The binder covers a stretch of β-sheet and an adjoining loop on a putative thioesterase from Thermotogales. Valine, alanine, glycine and leucine residues form a nonpolar patch on the strands, bordered by polar and charged side chains. All structures here are computed, as is the direction of every change in binding, and none has been checked by experiment.

Target sequence: MERFESLLGLNKSFEIATDESMVWDEDNELSYLHLVSTSSLFKEISATSFELLNNYLTEDETSVVTKVEIEHMAPVVVGERLVAGLRITDVSKNHVTFKALILRESQKIAEINLTRVVVSKNYLRRKAFEHS

Starting design, a helical minibinder of 70 residues: RRALDEEYPPDTIVGFFYRAAQRLRRKLERMSDPEAKRREVEQLAEATKAYDLTEEERAILAEMFEALLE

Computed backbone of the complex, before any changes:
């Protein structure tokens, strides 16, 4: 069995307490509506996927997002609470794919697919120094 | 013994939907229209299609959602 294949089907559920930092403000005219931005929902899912996968990595490893697909299906007003579920749905070597579902009670708010790639922290440090 | 009275591991897909179902149960208790209640439960059941569920997972969730309407 390859290193990460035992993680297939791993799930985590959590609450998203929406707040003012999550306001969609690209349209200045409508920013007063305090709608939650798509990028804020992605940030929550991305952070959680990082934390979940990190429990299975060494101190010399990290993971980065390389692919994202988002369907944002319904608006949310800041102050509403959401429930999110995140499941590992595919593993190919050091590529781990997650599927997230975000709900407000019974209503589907968003579906997100994202892929993280496990990489060496030293590799990232070397690449960063090559460009400085 | 009803499915909504059992505990499910929070790190499973069944546990995720159990959490959602418990929130929905509280909402349904405040409603009086049976057709509106049915629509809410059907909407949650439809949301499960976001995942490729195993046969066992589908069976547990179906029982759980039926219990919401009782």
């Amino acid at each position: 069995m390859e290193r990460f294949e035992s993680l297939l089907g791993l799930n985590k559920s959590f609450e998203i307490a929406t707040d003012e930092s999550m306001v969609w403000d690209e349209d200045n005219e409508l920013s007063y509506l305090h709608l939650v931005s798509t990028s804020s929902l992605f940030k929550e899912i991305s952070a959680t996927s990082f934390e979940l996968l990190n429990n299975y990595l060494t101190e010399d490893e990290t993971s980065v997002v390389t692919k994202v697909e988002i369907e944002h299906m319904a608006p949310v007003v800041v102050g509403e609470r959401l429930v999110a579920g995140l499941r590992i749905t595919d593993v190919s070597k050091n590529h781990v794919t997650f599927k997230a579902l975000i709900l407000r009670e019974s209503q589907k708010i968003a579906e997100i697919n994202l892929t993280r790639v496990v990489v060496s922290k030293n590799y990232l440090r070397r690449k960063a120094f090559e460009h400085s | 013994r009803r499915a909504l009275d059992e505990e499910y591991p929070p790190d499973t897909i069944v546990g995720f939907f159990y959490r959602a179902a418990q929130r929905l149960r509280r909402k349904l208790e405040r409603m009086s229209d049976p057709e509106a209640k049915r629509r809410e439960v059907e909407q949650l059941a439809e949301a499960t299609k976001a995942y490729d569920l195993t046969e066992e997972e589908r069976a547990i969730l179906a029982e759980m959602f039926e219990a919401l309407l009782e």

The binder meets the target mainly through helices 2 and 3. Each mutant is made from the best design so far and compared with it, and its replacements are kept only if it is predicted to bind better.

The first mutant changes Arg19 to Gln in helix 2 and Leu44 to Arg in helix 3, and is predicted to bind far worse. Arg19 originally hydrogen-bonds to target Ser13, while Leu44 rests against Ser106 in the target's loop. The mutant cannot be placed reliably on the target, so its contacts are unknown and neither replacement can be singled out.

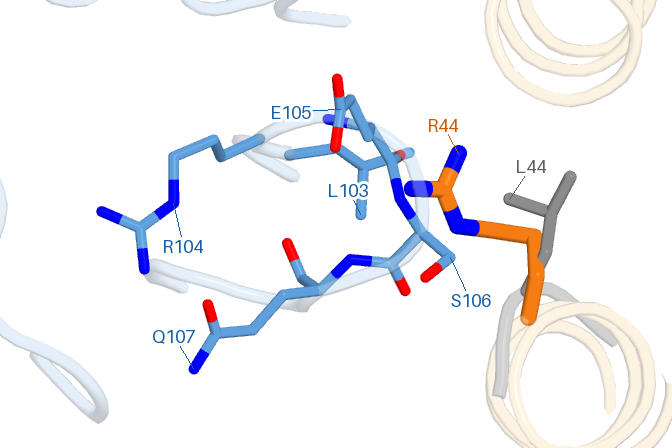
Leu44 to Arg, overlaid on the earlier pose beside target residues Leu103 to Gln107, with the old side chain gray, the new one orange and the target blue. Each close-up shows one of several predicted models, with close polar atoms joined by dashes; only those that persist from model to model count as bonds in the text.

Changing Phe16 to Leu and Arg19 to His, both in helix 2, is predicted to be deleterious. The Phe16 ring spans target Ser13, Val83, Ala84, Gly85, Leu101 and Leu103, whereas leucine reaches only Val83, Ala84 and Gly85. His19 loses the hydrogen bonds to target Ser13 and just grazes Val83. The shorter side chains probably cover too little of the sheet.

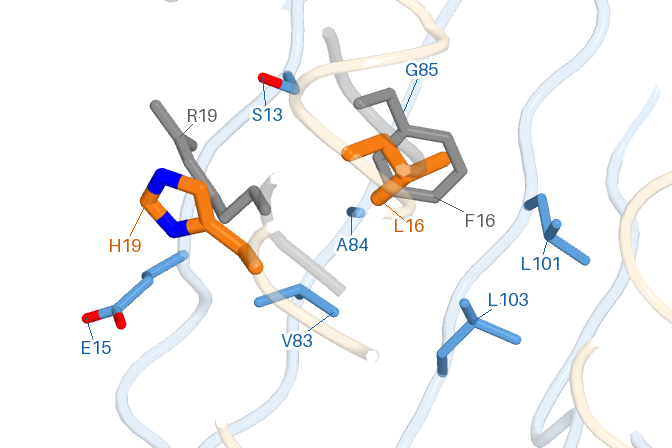
Phe16 to Leu and Arg19 to His, with target Ser13, Val83, Leu101 and Leu103.

With Asp11 to Phe in a loop and Tyr51 to Val in helix 3, the design is predicted to bind far more weakly. Asp11 only brushes target Asn11, but Tyr51 hydrogen-bonds to the target backbone at Gly85 and Leu101 and lies against Arg87 and Lys99. Losing the tyrosine is a plausible cause, although there is no dependable model of this complex.

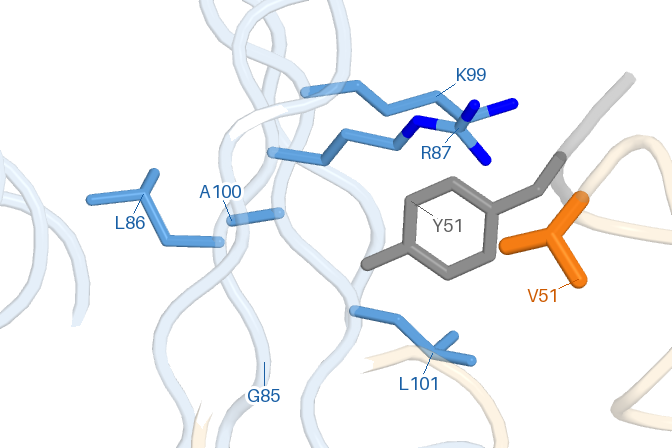
Tyr51 to Val, with target Gly85, Arg87, Lys99 and Leu101.

The combination of Phe17 to Gln, in helix 2, and Tyr51 to Trp is expected to hurt. Gln17 gives up the ring's contacts with target Leu101 and Leu103. Trp51 still lies on the sheet but lacks tyrosine's hydrogen bonds to the target backbone. Either loss could account for the result.

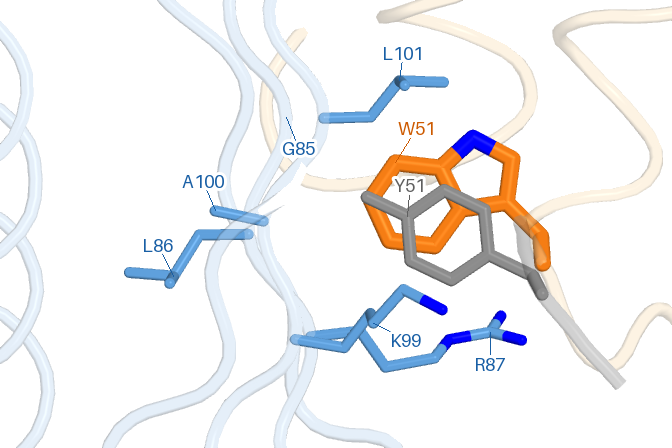
Tyr51 to Trp, with the target segments Gly85 to Arg87 and Lys99 to Leu101.

A mutant carrying Arg19 to Leu, Ala50 to Ser and Leu61 to Lys is predicted to bind better, and becomes the best design so far. Leu19 trades hydrogen bonds to target Ser13 for broader packing across Ser13, Phe14, Glu15 and Val83. In helix 3, Ser50 keeps a backbone hydrogen bond to target Lys99, while position 61 in helix 4 has no lasting target contact before or after. The broader packing may contribute, but the replacements are not tested separately.

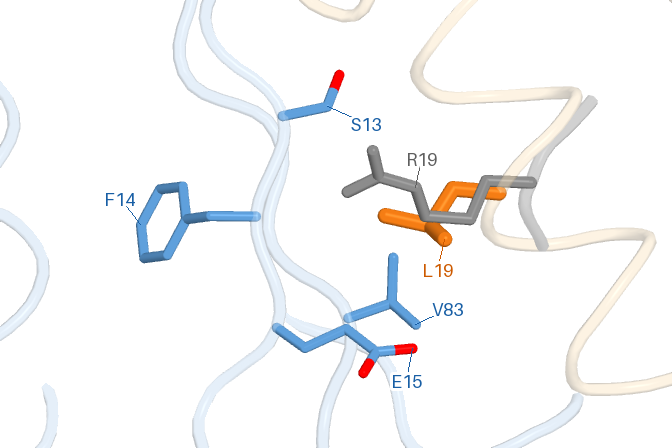
Arg19 to Leu, with target Ser13, Phe14, Glu15 and Val83.

Together, Pro10 to Glu and Glu40 to Asp are predicted to be neutral and are not kept. In the binder's loop, Glu10 gains a salt bridge with target Lys12, and its backbone hydrogen bond moves from Ser13 to Asn11. In helix 3, the shorter Asp40 loses the hydrogen bond to target Ser106. Gain and loss may cancel.

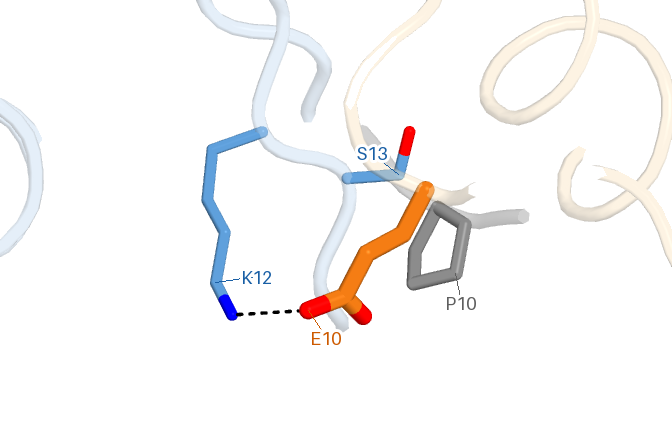
Pro10 to Glu, with target Lys12 and Ser13.

Changing Gln43 to Ser and Leu44 to Pro is predicted to be strongly deleterious. Both original residues touch target Ser106, and Gln43 also hydrogen-bonds to it. No trustworthy binding arrangement emerges for the mutant. Proline lacks the backbone NH that a helix needs for its hydrogen bonds, so it may disrupt helix 3.

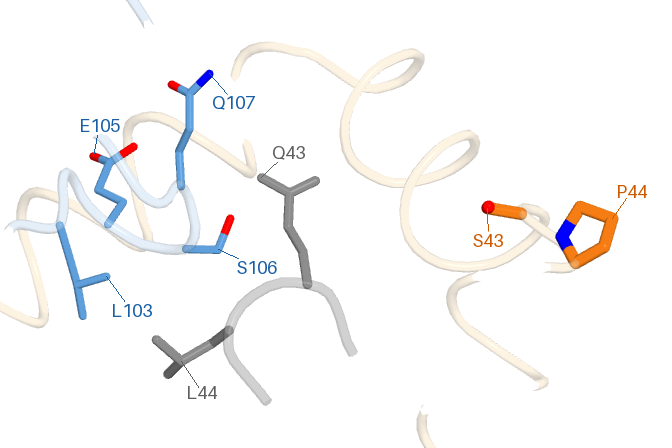
Gln43 to Ser and Leu44 to Pro, overlaid on the earlier pose near target Glu105, Ser106 and Gln107.

With Lys27 to Arg and Asp52 to Glu, the design is predicted to bind about as well as before. Arg27, in helix 2, preserves the salt bridge with target Glu105. Loop residue 52 bonds to target Arg87 through its backbone, which either acid can do. Both replacements conserve charge, and neither is retained.

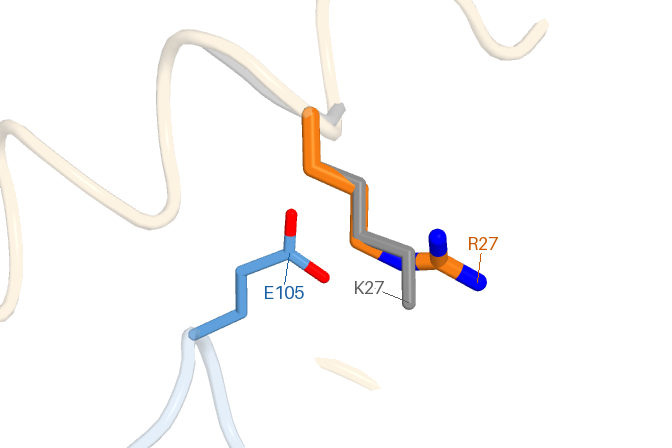
Lys27 to Arg, with target Glu105.

The replacements Arg23 to Ser and Glu70 to Asp are expected to help, and both are carried forward. Arg23, in helix 2, forms a salt bridge with target Glu15 but also sits close to the positive charge of target Arg81. The small, neutral Ser23 only skims target Val83 and Glu105. Since residue 70 makes no steady contact, a reasonable inference is that relieving the repulsion outweighs losing the salt bridge.

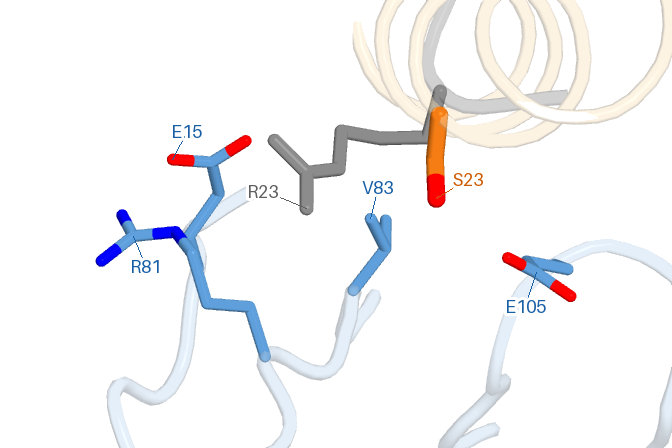
Arg23 to Ser, with target Glu15, Arg81, Val83 and Glu105.

A mutant with Phe16 to Met and Leu44 to Lys is predicted to bind much more weakly. Met16 loses touch with target Ser13 and Leu101, and the binder's Leu19 comes away from Ser13 and Phe14. Lys44 still meets target Ser106, but puts a charge where a nonpolar group was. A flexible methionine may substitute poorly for a flat ring, though the lysine could share the blame.

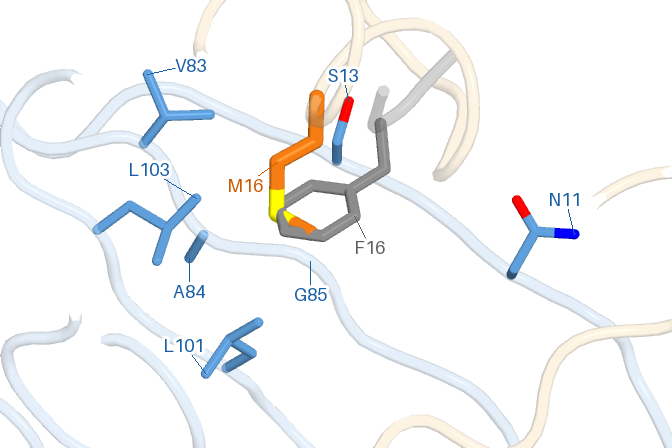
Phe16 to Met, with target Ser13, Val83, Gly85, Leu101 and Leu103.

Returning Leu19 to Arg and Ser50 to Ala is predicted to be neutral, so leucine and serine stay. Arg19 regains a hydrogen bond to target Ser13, while Ala50 loses the one serine now makes to target Glu111. These effects may offset each other. The result also cautions against crediting the earlier gain to Leu19 alone, although the comparison now has serine at nearby binder position 23.

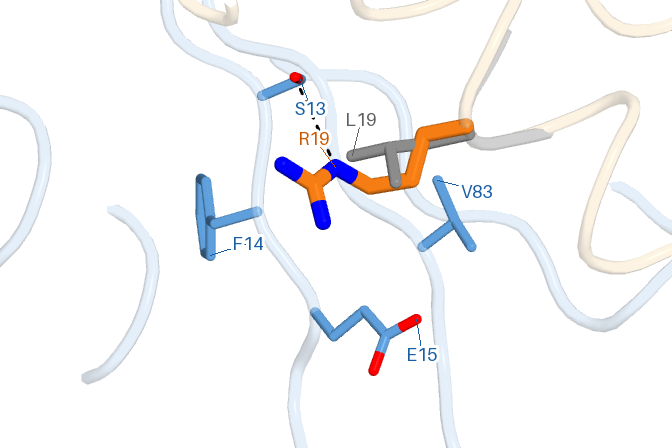
Leu19 to Arg, with target Ser13, Phe14, Glu15 and Val83.

Changing Phe16 to Asn and Gln43 to Ser gives a design that is predicted to bind worse. Asn16 makes a backbone hydrogen bond to target Ser13, but its packing shrinks to Gly85 alone. Ser43 bonds to the backbone of target Ser106 without glutamine's packing, and the binder's Tyr51 loses its hold on Lys99. A small polar side chain at position 16 seems poorly matched to the nonpolar patch.

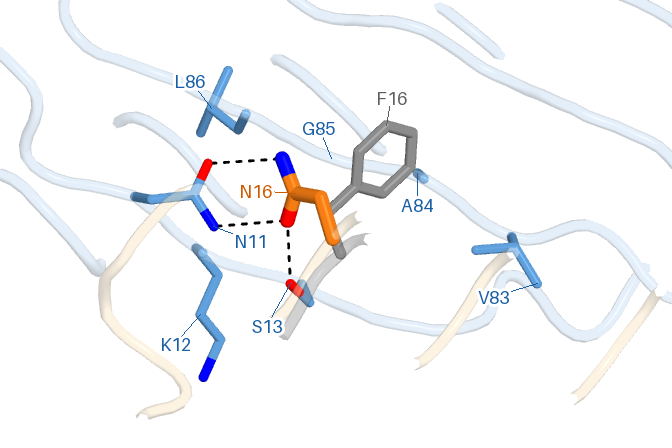
Phe16 to Asn, with target Ser13, Val83, Ala84 and Gly85.

Combining Tyr8 to Asn, Ile13 to Ser and Lys27 to Glu is expected to hurt. Loop residue 8 has no stable contact in either form, and Ser13 in the binder's helix 2 gains a hydrogen bond to target Asn11. Glu27, however, turns the salt bridge with target Glu105 into a meeting of negative charges. That repulsion is a likely cost, as is the loss of hydrogen bonds from binder Tyr51 to the target backbone.

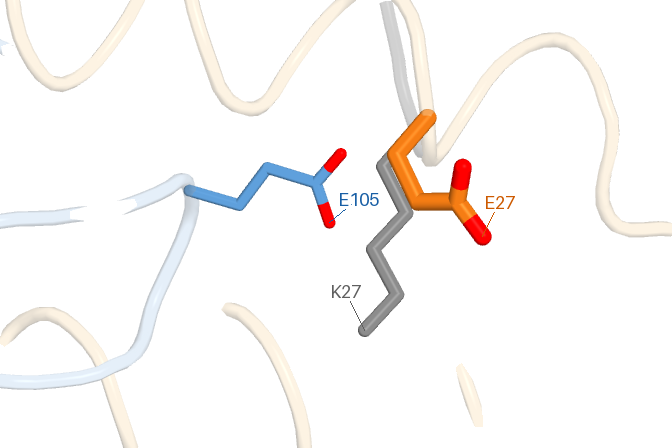
Lys27 to Glu, with target Glu105.

With Glu7 to Asp in helix 1 and Ile13 to Ala, the design is predicted to bind more tightly and becomes the best design so far. The contacts of these residues do not explain why: position 7 still has no steady partner, and position 13 still only brushes target Asn11 and Arg87. Elsewhere, binder Thr48 gains contact with target Leu101. Binder Tyr51 now bonds to Asn11 and lies against Gly85, giving up its bonds to the backbone of Gly85 and Lys99. The smaller alanine may allow this resettling.

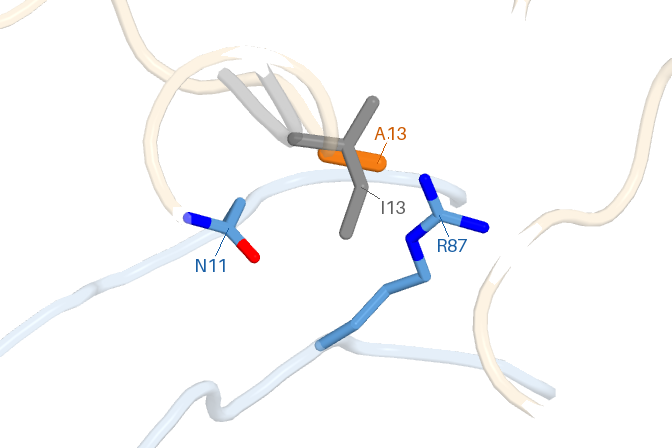
Ile13 to Ala, with target Asn11 and Arg87.

The pair Leu19 to Tyr and Gln43 to Ile is predicted to be deleterious. Despite its size, Tyr19 loses contact with target Phe14. Ile43 stays against target Ser106, but its side chain cannot form a hydrogen bond. The bonds from binder Thr12 and Tyr51 to target Asn11 also disappear, suggesting a wider disturbance of the fit.

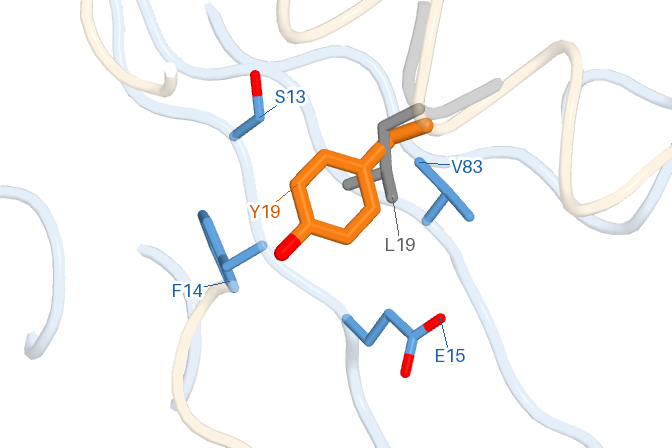
Leu19 to Tyr, with target Ser13, Glu15 and Val83.

A mutant combining Phe16 to Leu, Leu19 to Val and Tyr51 to Glu is predicted to bind far worse. Here Leu16 keeps most of the ring's partners, but Val19 reaches only target Val83. Glu51 loses all of tyrosine's contacts with target Asn11, Gly85, Leu86, Arg87 and Leu101. The large decline probably reflects these losses acting together.

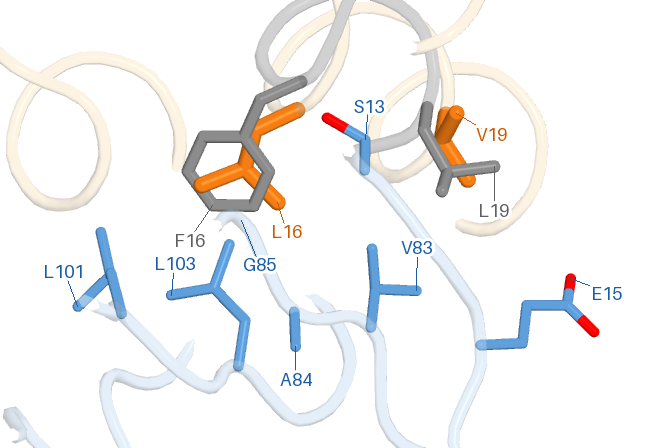
Phe16 to Leu and Leu19 to Val, with target Ser13, Glu15, Val83, Leu101 and Leu103.

In helix 3, changing Lys37 to Arg and Thr48 to Val is expected to hurt. Residue 37 has no regular target partner either way. Thr48 touches target Leu101 and Leu103, whereas Val48 touches only Leu101, and binder Tyr51 and Leu53 each lose an interaction with target Arg87. Even beside a nonpolar patch, a more hydrophobic side chain apparently need not fit better.

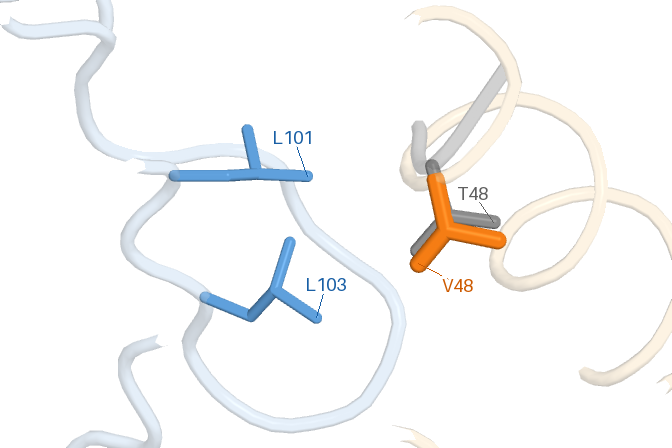
Thr48 to Val, with target Leu101 and Leu103.

With Arg2 to Ala and Lys27 to His, the design is predicted to bind more weakly. Near the binder's amino terminus, Ala2 loses only a glancing contact with target Glu15. His27 remains against target Glu105, but histidine is mostly uncharged at neutral pH and the salt bridge is gone. Along with the arginine and glutamate mutants, this suggests that position 27 needs a positive charge.

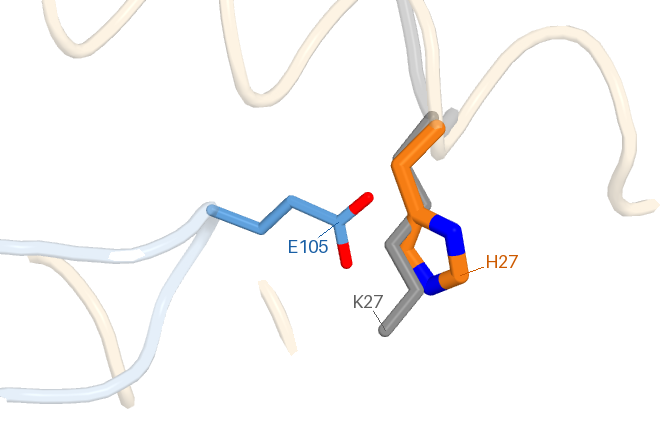
Lys27 to His, with target Glu105.

Changing Leu19 to Trp, Ser23 to Asp and Ala47 to Gln is predicted to be deleterious. Asp23 and, in helix 3, Gln47 add hydrogen bonds to the target backbone at Glu105 and Lys108, respectively. However, target Glu15 loses both its contact with binder residue 19 and its salt bridge with binder Arg26. Those losses, and an added negative charge near Glu105, may outweigh the new bonds.

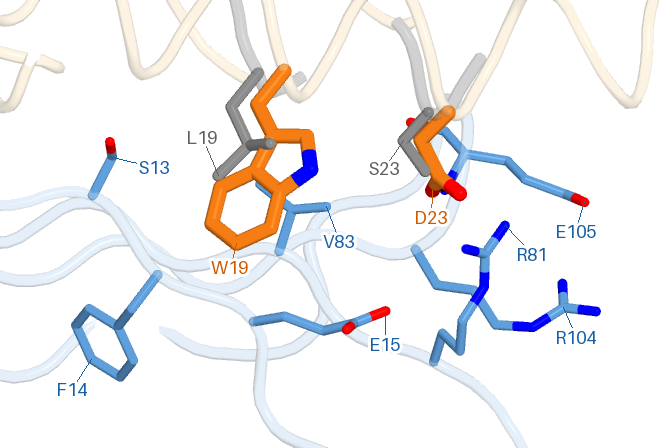
Leu19 to Trp and Ser23 to Asp, with target Ser13, Phe14, Glu15, Val83 and Glu105.

The best design overall carries Glu7 to Asp, Ile13 to Ala, Arg19 to Leu, Arg23 to Ser, Ala50 to Ser, Leu61 to Lys and Glu70 to Asp. It is predicted to bind far better than the starting design, and its interface is modelled with confidence.

Final sequence: RRALDEDYPPDTAVGFFYLAAQSLRRKLERMSDPEAKRREVEQLAEATKSYDLTEEERAIKAEMFEALLD

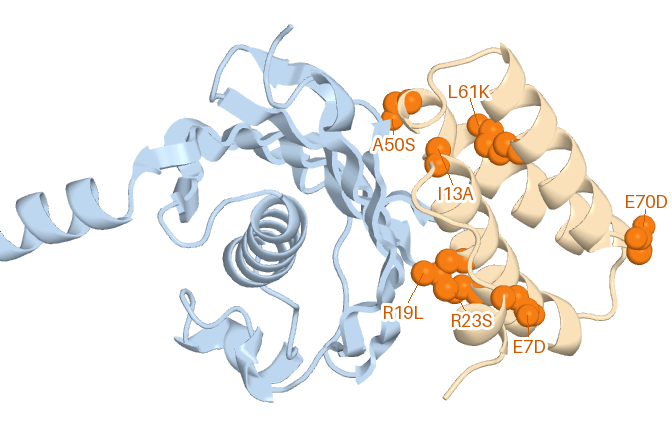
The final complex, with the target pale blue, the binder pale orange and side chains that differ from the start shown as orange spheres.

Against this target, the predictions favor a binder anchored by aromatic residues: Phe16 across the nonpolar patch from target Val83 to Leu103, and Tyr51 combining packing with hydrogen bonds near target Asn11, Gly85 and Arg87. Every mutant that replaces either is predicted to bind worse, although each carries other replacements too. Binder Leu19 and Thr48 extend the coverage of the sheet, with arginine also tolerated at 19.

At the target's loop, the predictions favor lysine or arginine at binder position 27 opposite Glu105, and hydrogen-bonding side chains at 40 and 43 with leucine at 44 around Ser106. Small, uncharged residues appear to suit binder positions 13 and 23. The predictions argue against smaller or polar residues at 16, large aromatics at 19, acids facing target Glu105, a positive charge beside target Arg81, and proline or a positive charge at 44.